The target is CENP-V/GFA domain-containing protein from Gammaproteobacteria.

Target sequence: MNDKITGRCACGGVTYSTVAEPQFTLICHCRQCQRISGSGHAAQFAVPVDQTEVEGKVTFYDQIAESGNTVSSGFCPVCGSPMFKKTSRMPEIYFFHAATMDDPSAFKPQMVVYEVAKQPWDHVDPAIPRK

Starting binder, a two-helix minibinder of 77 residues: SASERMALMWRMMDRVMEKVEERVRRRREEREEKGEEITEEEEAELMDRVFQDLFDEGFPEFLKEVRALEDAKKASG

Predicted starting complex, target first:
Amino acid sequence: MNDKITGRCACGGVTYSTVAEPQFTLICHCRQCQRISGSGHAAQFAVPVDQTEVEGKVTFYDQIAESGNTVSSGFCPVCGSPMFKKTSRMPEIYFFHAATMDDPSAFKPQMVVYEVAKQPWDHVDPAIPRK
Amino acid sequence: SASERMALMWRMMDRVMEKVEERVRRRREEREEKGEEITEEEEAELMDRVFQDLFDEGFPEFLKEVRALEDAKKASG
Repeated sequence: MNDKITGRCACGGVTYSTVAEPQFTLICHCRQCQRISGSGHAAQFAVPVDQTEVEGKVTFYDQIAESGNTVSSGFCPVCGSPMFKKTSRMPEIYFFHAATMDDPSAFKPQMVVYEVAKQPWDHVDPAIPRK
Repeated sequence: SASERMALMWRMMDRVMEKVEERVRRRREEREEKGEEITEEEEAELMDRVFQDLFDEGFPEFLKEVRALEDAKKASG
């Protein structure tokens, strides 16, 4: 029996739950992920929108990529916690920040991506497969 | 199987990174043709933006491949 994954922003004004098993779990070191997360990387898991409920007010910071893809970074407007990414290419997927999980120890990253941008002070478990 | 899904993840990331390298190389060549140089910092920033865009393009295709693999195993097993 799989348990729901639940999470919230720092102030509790935004909450979510999903019955889905994550479709991909990753640690990304790209500079945008560093800036959006406020850390050396973003740890994220991907779940279907149609199996996930989000409550509370989420504000978005939108960027338009050269391809025309709109990348939306959702955050709590009260406490500023980054919550998830959505894109116009994948309207059916949330990429939630793992640090927002109620039980973040359940996050199991499958891959470290874009390690070329990793900061020298950001230590990530070397046993996780890298690309 | 878990090993087959990981192989699909790996192939998706290989495709993404190959496209990133190609796109960055093409942009550098375009700048050089105009008599311009691209700094290491500019190239790194370009590579970062291109990576995000190409990952978002490739991930839906990866999900389709995973679904097709699972459907084929269900039909055969």

Every structure and every effect on binding described here comes from a structure prediction model; none has been measured in a laboratory.

## F51M + F59Q

Both replacements fall on helix 2 of the binder. Phe51 lies against Cys28, Cys30, Val113 and Tyr114 of the target, while Phe59 sits among Phe24, Ala46, Met90 and Phe95. Modeling suggests that, upon F51M + F59Q, the binder loses much of its affinity for the target, so the starting design stands. Neither Met51 nor Gln59 is placed with confidence. A likely reason is the loss of two aromatic rings from largely nonpolar surroundings, though the pair cannot show which loss matters more.

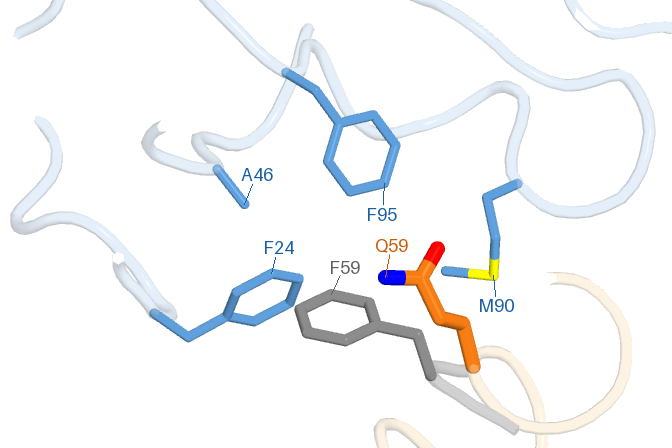
Close-up of F59Q, with the old side chain in gray, the new one in orange and target residues Phe24, Ala46, Met90 and Phe95 in blue. These views use one predicted model apiece and draw its polar contacts as dashes; only those that persist from model to model count as bonds in the text.

## M17N

Met17, on helix 1 of the binder, rests against the target's Tyr114. Against the best design so far, M17N likely wins on binding, and Asn17 is carried forward. The new side chain makes only slight contact with the target's Lys131. Elsewhere, the binder's Phe55 gains Leu26, but its Phe51 gives up Cys28 and Cys30. These contacts do not explain the gain.

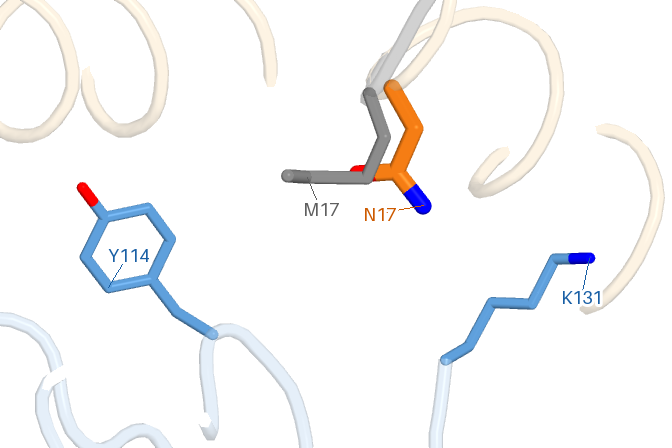
Close-up of M17N, with target residues Tyr114 and Lys131.

## A44W + D56N

Ala44, on helix 2, only grazes the target's Tyr114. Asp56, further along the same helix, hydrogen-bonds to Asn69, forms a salt bridge with Lys85 and touches Met90. The predicted binding of A44W + D56N is far worse than that of the best design so far, and neither replacement is kept. Trp44 now reaches Val116, whereas Asn56 has only faint contacts with Asn69, Val71, Thr87 and Arg89. Asparagine carries no charge to pair with Lys85, which probably contributes, although the effect of Trp44 is not separated from it.

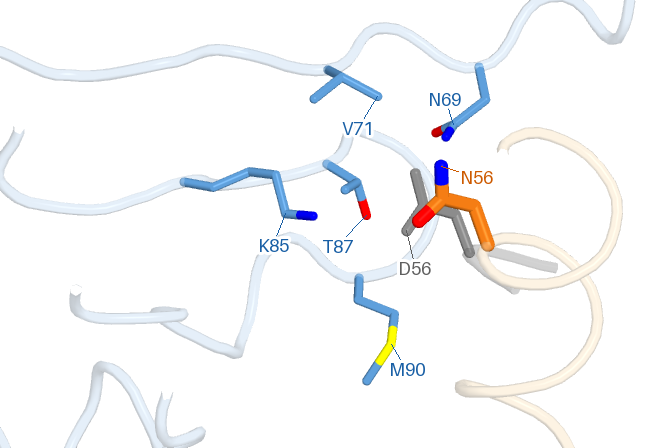
Close-up of D56N, with target residues Asn69, Val71, Lys85, Thr87 and Met90.

## F59R

Phe59 is replaced again, this time alone. In the best design so far it still contacts Phe24, Ala46, Met90 and Phe95 of the target. The F59R variant is predicted to bind the target far less tightly than the best design so far, which remains unchanged. The model finds no reliable placement for Arg59. A charged side chain probably suits this nonpolar, partly aromatic patch poorly.

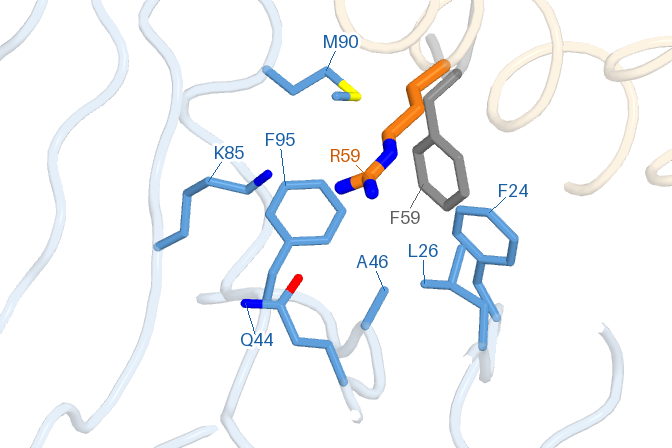
Close-up of F59R, with target residues Phe24, Leu26, Gln44, Ala46, Lys85, Met90 and Phe95.

## F51E + D53L

Phe51 touches the target's Val113 and Tyr114. Two positions along helix 2, Asp53 contacts Ala65 and hydrogen-bonds to Ser67, both to its side chain and to its backbone. In the model, F51E + D53L renders the binder far less sticky toward the target, and the best design so far stays in place. The whole binder shifts. Glu51 finds a salt bridge with Lys85 and contacts Cys30, Gln32 and Cys33, but Leu53 holds no steady contact. Leucine cannot replace the polar bonds to Ser67, which may be part of the cost; the shifted pose prevents a finer division of blame.

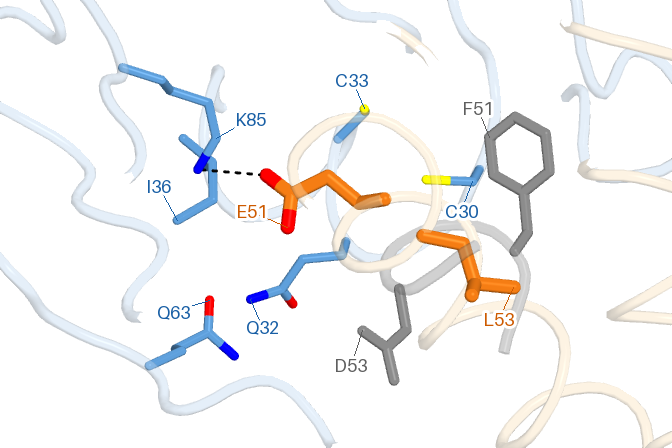
Close-up of F51E + D53L, with the old binder laid onto the new pose and target residues Cys30, Gln32, Cys33, Ile36, Gln63 and Lys85.

## A44M + D48S

Ala44 still only grazes Tyr114. Asp48, one turn along helix 2, touches Cys30, Arg31 and Tyr114, its side chain hydrogen-bonding to the backbone of Arg31 and its own backbone bonding to Tyr114. Modeling suggests that, upon A44M + D48S, the binder gains affinity for the target, and both replacements are carried forward. Met44 reaches Arg31, Val116 and Ala117, and Ser48 keeps the bond to the backbone of Arg31. The binder's Glu41 and Glu45 now form salt bridges with Arg31, and Glu45 also pairs with Arg35. Removing the acid at position 48 may free Arg31 for these glutamates, but the two replacements' shares remain unknown.

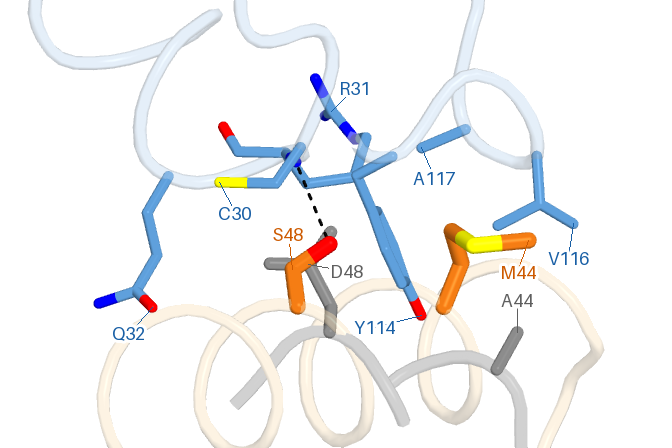
Close-up of A44M + D48S, with target residues Cys30, Arg31, Gln32, Tyr114, Val116 and Ala117.

## M12D + E45D

Met12, on helix 1, lies against the target's Phe24. Glu45, on helix 2, touches Arg31 and forms salt bridges with Arg31 and Arg35. Against the best design so far, M12D + E45D likely loses heavily on binding, and neither replacement is kept. Asp45 preserves both salt bridges, while Asp12 has no steady partner on the target. This makes the charge placed near Phe24 the likelier problem, though the pair does not prove it.

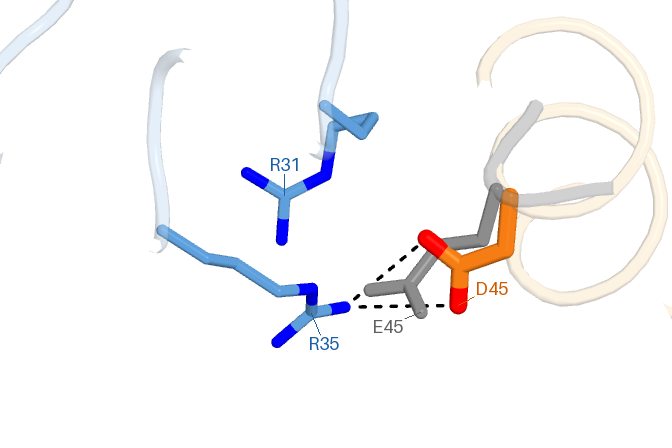
Close-up of E45D, with target residues Arg31 and Arg35.

## E41Y

Glu41, near the start of helix 2, forms a salt bridge with the target's Arg31. The predicted binding of E41Y is about equal to that of the best design so far, which is left as it was. Tyr41 makes no steady contact with the target. The lost salt bridge may cost little because Glu45 still offers Arg31 a negative charge.

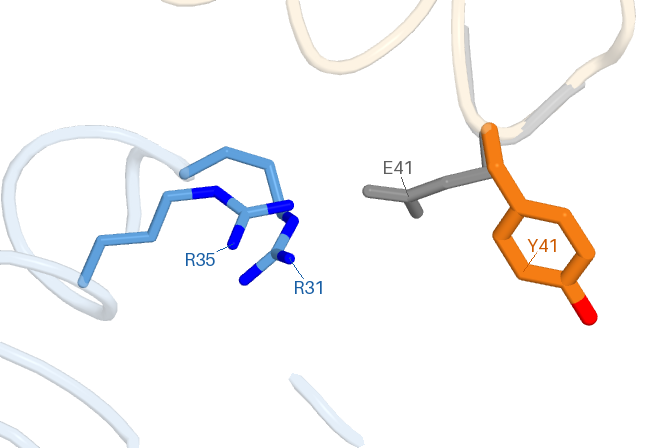
Close-up of E41Y, with target residues Arg31 and Arg35.

## R27K + F62I

Arg27, on helix 1, forms a salt bridge with the target's Glu66. Phe62, late in helix 2, has slight contact with Gln23 and Phe24. The R27K + F62I variant is predicted to bind the target less tightly than the best design so far, so both replacements are dropped. Lys27 retains the salt bridge, as its positive charge allows, whereas Ile62 loses its steady contact. Met9 and Met12 of the binder also let go of Gln110 and Phe24, respectively. The loss of the aromatic ring at position 62 may contribute, but the evidence is thin.

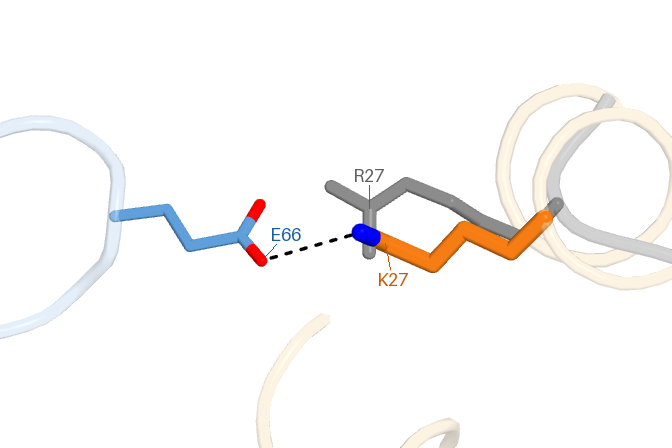
Close-up of R27K, with target residue Glu66.

## D14N + Q52M

Asp14, on helix 1, forms a salt bridge with the target's Lys131, and Gln52, on helix 2, touches Gln32. In the model, D14N + Q52M renders the binder neither clearly more nor less sticky toward the target, and the best design so far is retained. Asn14 exchanges the salt bridge for a hydrogen bond to Lys131, while Met52 moves its contacts to Cys30 and Cys33. Both side chains still have partners, which may be why the balance barely changes.

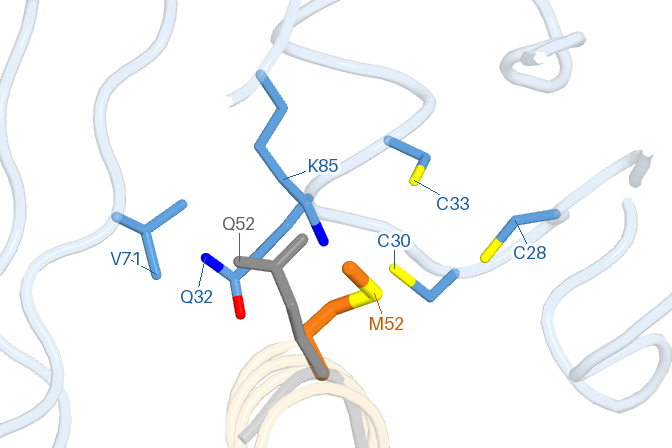
Close-up of Q52M, with target residues Cys28, Cys30, Gln32, Cys33, Val71 and Lys85.

## M6E + D53A

Met6, near the start of helix 1, rests against the target's Gln110. Asp53 contacts Ala65 and hydrogen-bonds to the side chain and backbone of Ser67. Modeling suggests that, upon M6E + D53A, the binder loses affinity for the target, and neither replacement is kept. Glu6 has no steady contact, and Ala53 only grazes Ala65. The binder's Asp56 also loses its bond to Asn69. Alanine has no polar group with which to hold Ser67, a plausible part of the loss, with the effect of Glu6 still mixed in.

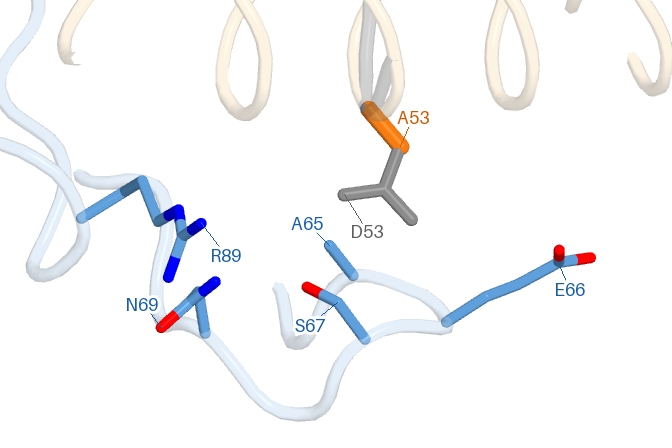
Close-up of D53A, with target residues Ala65, Glu66, Ser67, Asn69 and Arg89.

## N17M + E45D

Asn17 now hydrogen-bonds to the backbone of the target's Lys131, and Glu45 pairs with Arg31 and Arg35. Against the best design so far, N17M + E45D likely ties on binding, and the best design is unchanged. Met17 regains Tyr114, while Asp45 keeps only the salt bridge with Arg35. The shorter acid may reach fewer partners, and the contact at position 17 may offset that loss.

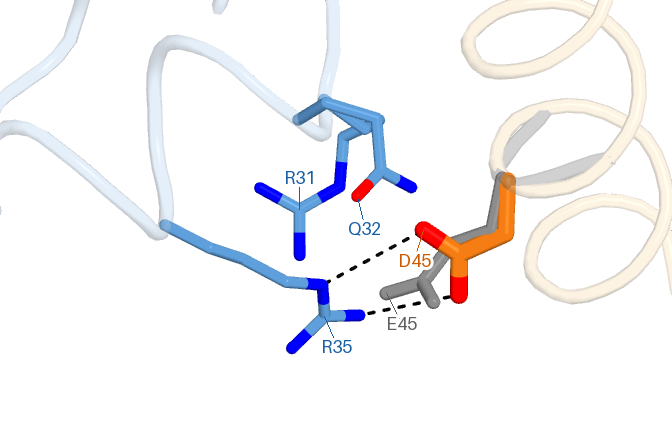
Close-up of E45D, with target residues Arg31, Gln32 and Arg35.

## W10S

Trp10, on helix 1, spreads over Met111, Pro129 and Lys131 of the target. The predicted binding of W10S is about equal to that of the best design so far, which keeps its tryptophan. Ser10 gives up the broad contact for a hydrogen bond to Lys131. This suggests that the large ring contributes little here, although the contacts alone would lead one to expect a cost.

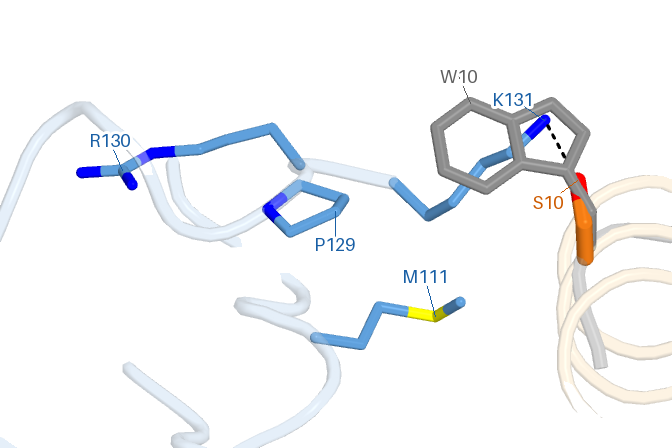
Close-up of W10S, with target residues Met111, Pro129, Arg130 and Lys131.

## F55Y + E57M

Phe55, on helix 2, sits against Phe24, Leu26 and Phe95 of the target, while nearby Glu57 only brushes Arg89. The F55Y + E57M variant is predicted to bind the target far less tightly than the best design so far, and neither replacement is carried forward. Tyr55 keeps Leu26 but loses both phenylalanines, whereas Met57 contacts Ser67 and Arg89. The added hydroxyl may fit poorly in this nonpolar setting, though E57M could share the blame.

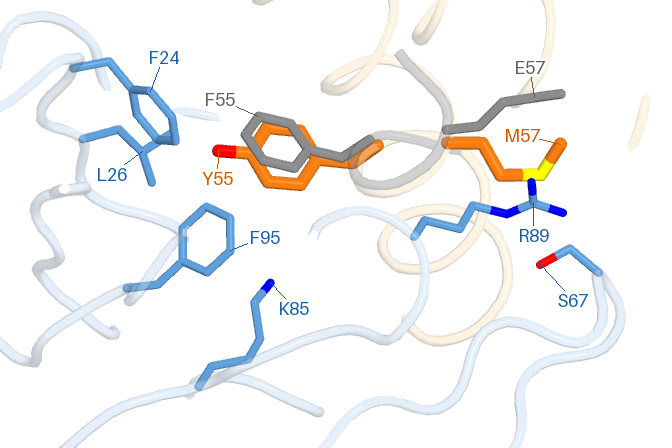
Close-up of F55Y + E57M, with target residues Phe24, Leu26, Ser67, Lys85, Arg89 and Phe95.

## M12I + F51M

Met12 touches the target's Phe24, and Phe51 contacts Cys28, Val113 and Tyr114. In the model, M12I + F51M renders the binder far less sticky toward the target, and the best design so far stands. Neither new side chain has a dependable position. Losing the aromatic ring at position 51 is a plausible cause, but the contribution of Ile12 cannot be separated.

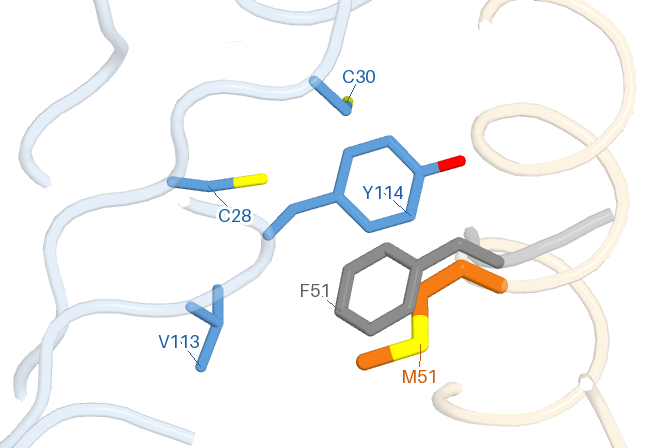
Close-up of F51M, with target residues Cys28, Cys30, Val113 and Tyr114.

## N17M + S48D

Asn17 hydrogen-bonds to the backbone of Lys131. Ser48 touches Cys30 and Arg31 and bonds to the backbone of Arg31. Modeling suggests that, upon N17M + S48D, the binder loses much of its affinity for the target, so Asn17 and Ser48 remain. Met17 only grazes Lys131. Asp48 contacts Arg31 and bonds to Tyr114, but Glu41 and Glu45 of the binder both lose their salt bridges with Arg31. The returning acid may compete with them for that arginine.

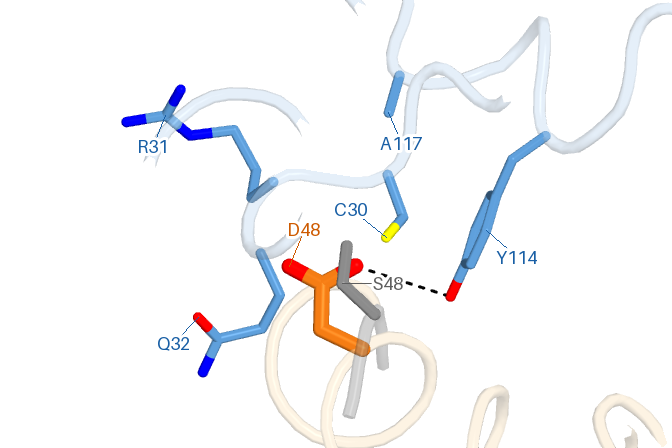
Close-up of S48D, with target residues Cys30, Arg31, Gln32, Tyr114 and Ala117.

## M47V

Met47, on helix 2, has only marginal contact with the target's Tyr114. Against the best design so far, M47V likely loses heavily on binding, and Met47 stays. Val47 actually makes firmer contact with Tyr114, but Met44 loses Arg31, Trp10 loses Met111, and Ser48 moves its bond from the backbone of Arg31 to that of Gln32. These rearrangements do not fully explain so large a drop.

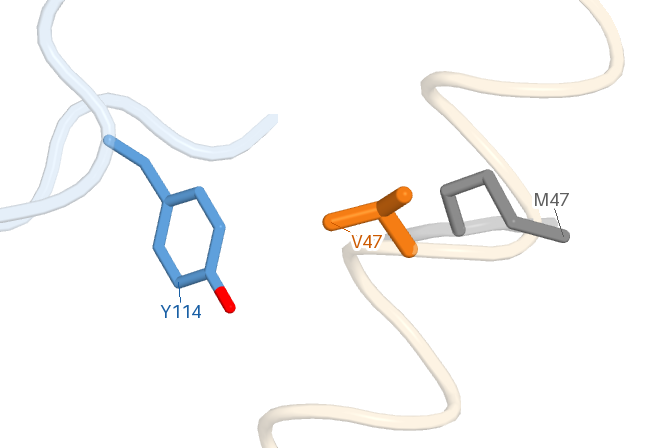
Close-up of M47V, with target residue Tyr114.

## N17Q + D56H

Asn17 bonds to the backbone of Lys131, and Asp56 holds Asn69 and Lys85 while touching Met90. The predicted binding of N17Q + D56H is worse than that of the best design so far, and both replacements are dropped. Gln17 only skims Lys131. His56 touches Val71, Lys85, Thr87 and Met90 and hydrogen-bonds to Lys85, but the salt bridge and the bond to Asn69 are gone. Losing the negative charge opposite Lys85 probably matters, with some doubt left by N17Q.

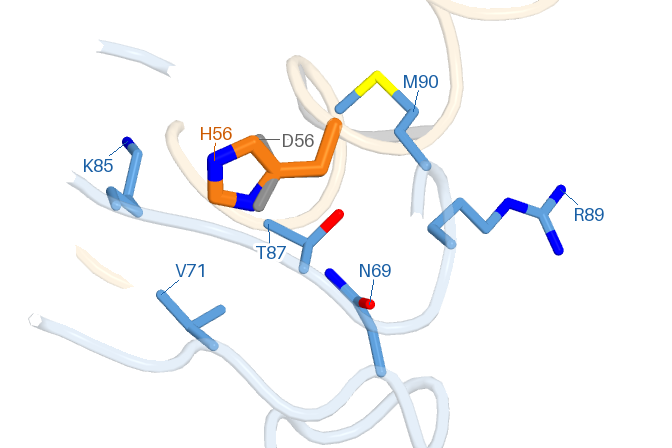
Close-up of D56H, with target residues Asn69, Val71, Lys85, Thr87, Arg89 and Met90.

## M47A + P60A

Met47 barely meets Tyr114, and Pro60, near the end of helix 2, touches the target's Met90. The M47A + P60A variant is predicted to bind the target more tightly than the best design so far, and both replacements are carried forward. Ala47 still only grazes Tyr114, while Ala60 contacts Arg89 as well as Met90. The binder's Leu63 also gains Met90. The added contacts around position 60 may help, but the pair does not isolate either replacement.

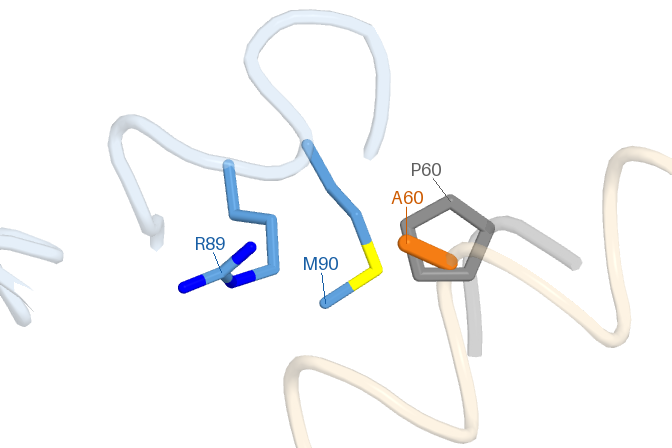
Close-up of P60A, with target residues Arg89 and Met90.

## The best design overall

The last variant is the best overall. It carries M17N, A44M, D48S, M47A and P60A, and its predicted binding is far better than that of the starting design.

Final binder sequence: SASERMALMWRMMDRVNEKVEERVRRRREEREEKGEEITEEEEMELASRVFQDLFDEGFAEFLKEVRALEDAKKASG

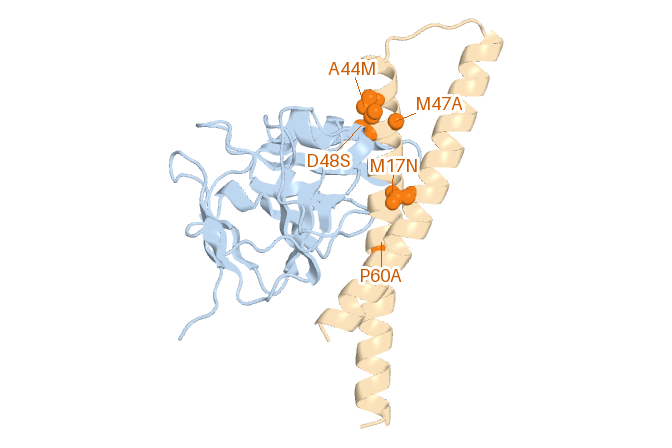
The whole final complex, with the target in pale blue, the binder in pale orange and the side chains that differ from the start shown as orange spheres.

## What this target wants from a binder

The predictions favor a nonpolar, aromatic core on helix 2. Phe59 has the clearest support: arginine alone is predicted to be very costly there, and glutamine fares no better in a pair. Phe51 and Phe55 also appear worth keeping against the Cys28, Val113 and Tyr114 region and the Phe24 and Leu26 region, respectively, though every replacement tried at either position came with another. On helix 1, Met12 belongs to the same cautious category, since both aspartate and isoleucine accompany large predicted losses.

Around this core, the target asks for matched polar groups. An acid at position 56 suits Lys85 and Asn69, and one at position 53 suits Ser67; uncharged replacements at either position accompany predicted losses, always in pairs. Near Arg31 and Arg35, the predictions favor serine over aspartate at position 48, with methionine at position 44 and acids at positions 41 and 45. That arrangement is not rigid, since tyrosine at position 41 is predicted to cost almost nothing.

Other positions are more forgiving. Serine for Trp10 makes little predicted difference, nor does the joint change of Asp14 and Gln52. Asparagine at position 17 helps when introduced alone, yet methionine returns there without clear loss when paired with E45D. At position 47, valine is best avoided, while alanine is acceptable alongside Ala60. The main things to avoid are charge in the phenylalanine-lined patch, loss of the acids facing Lys85 and Ser67, and an extra acid crowding Arg31.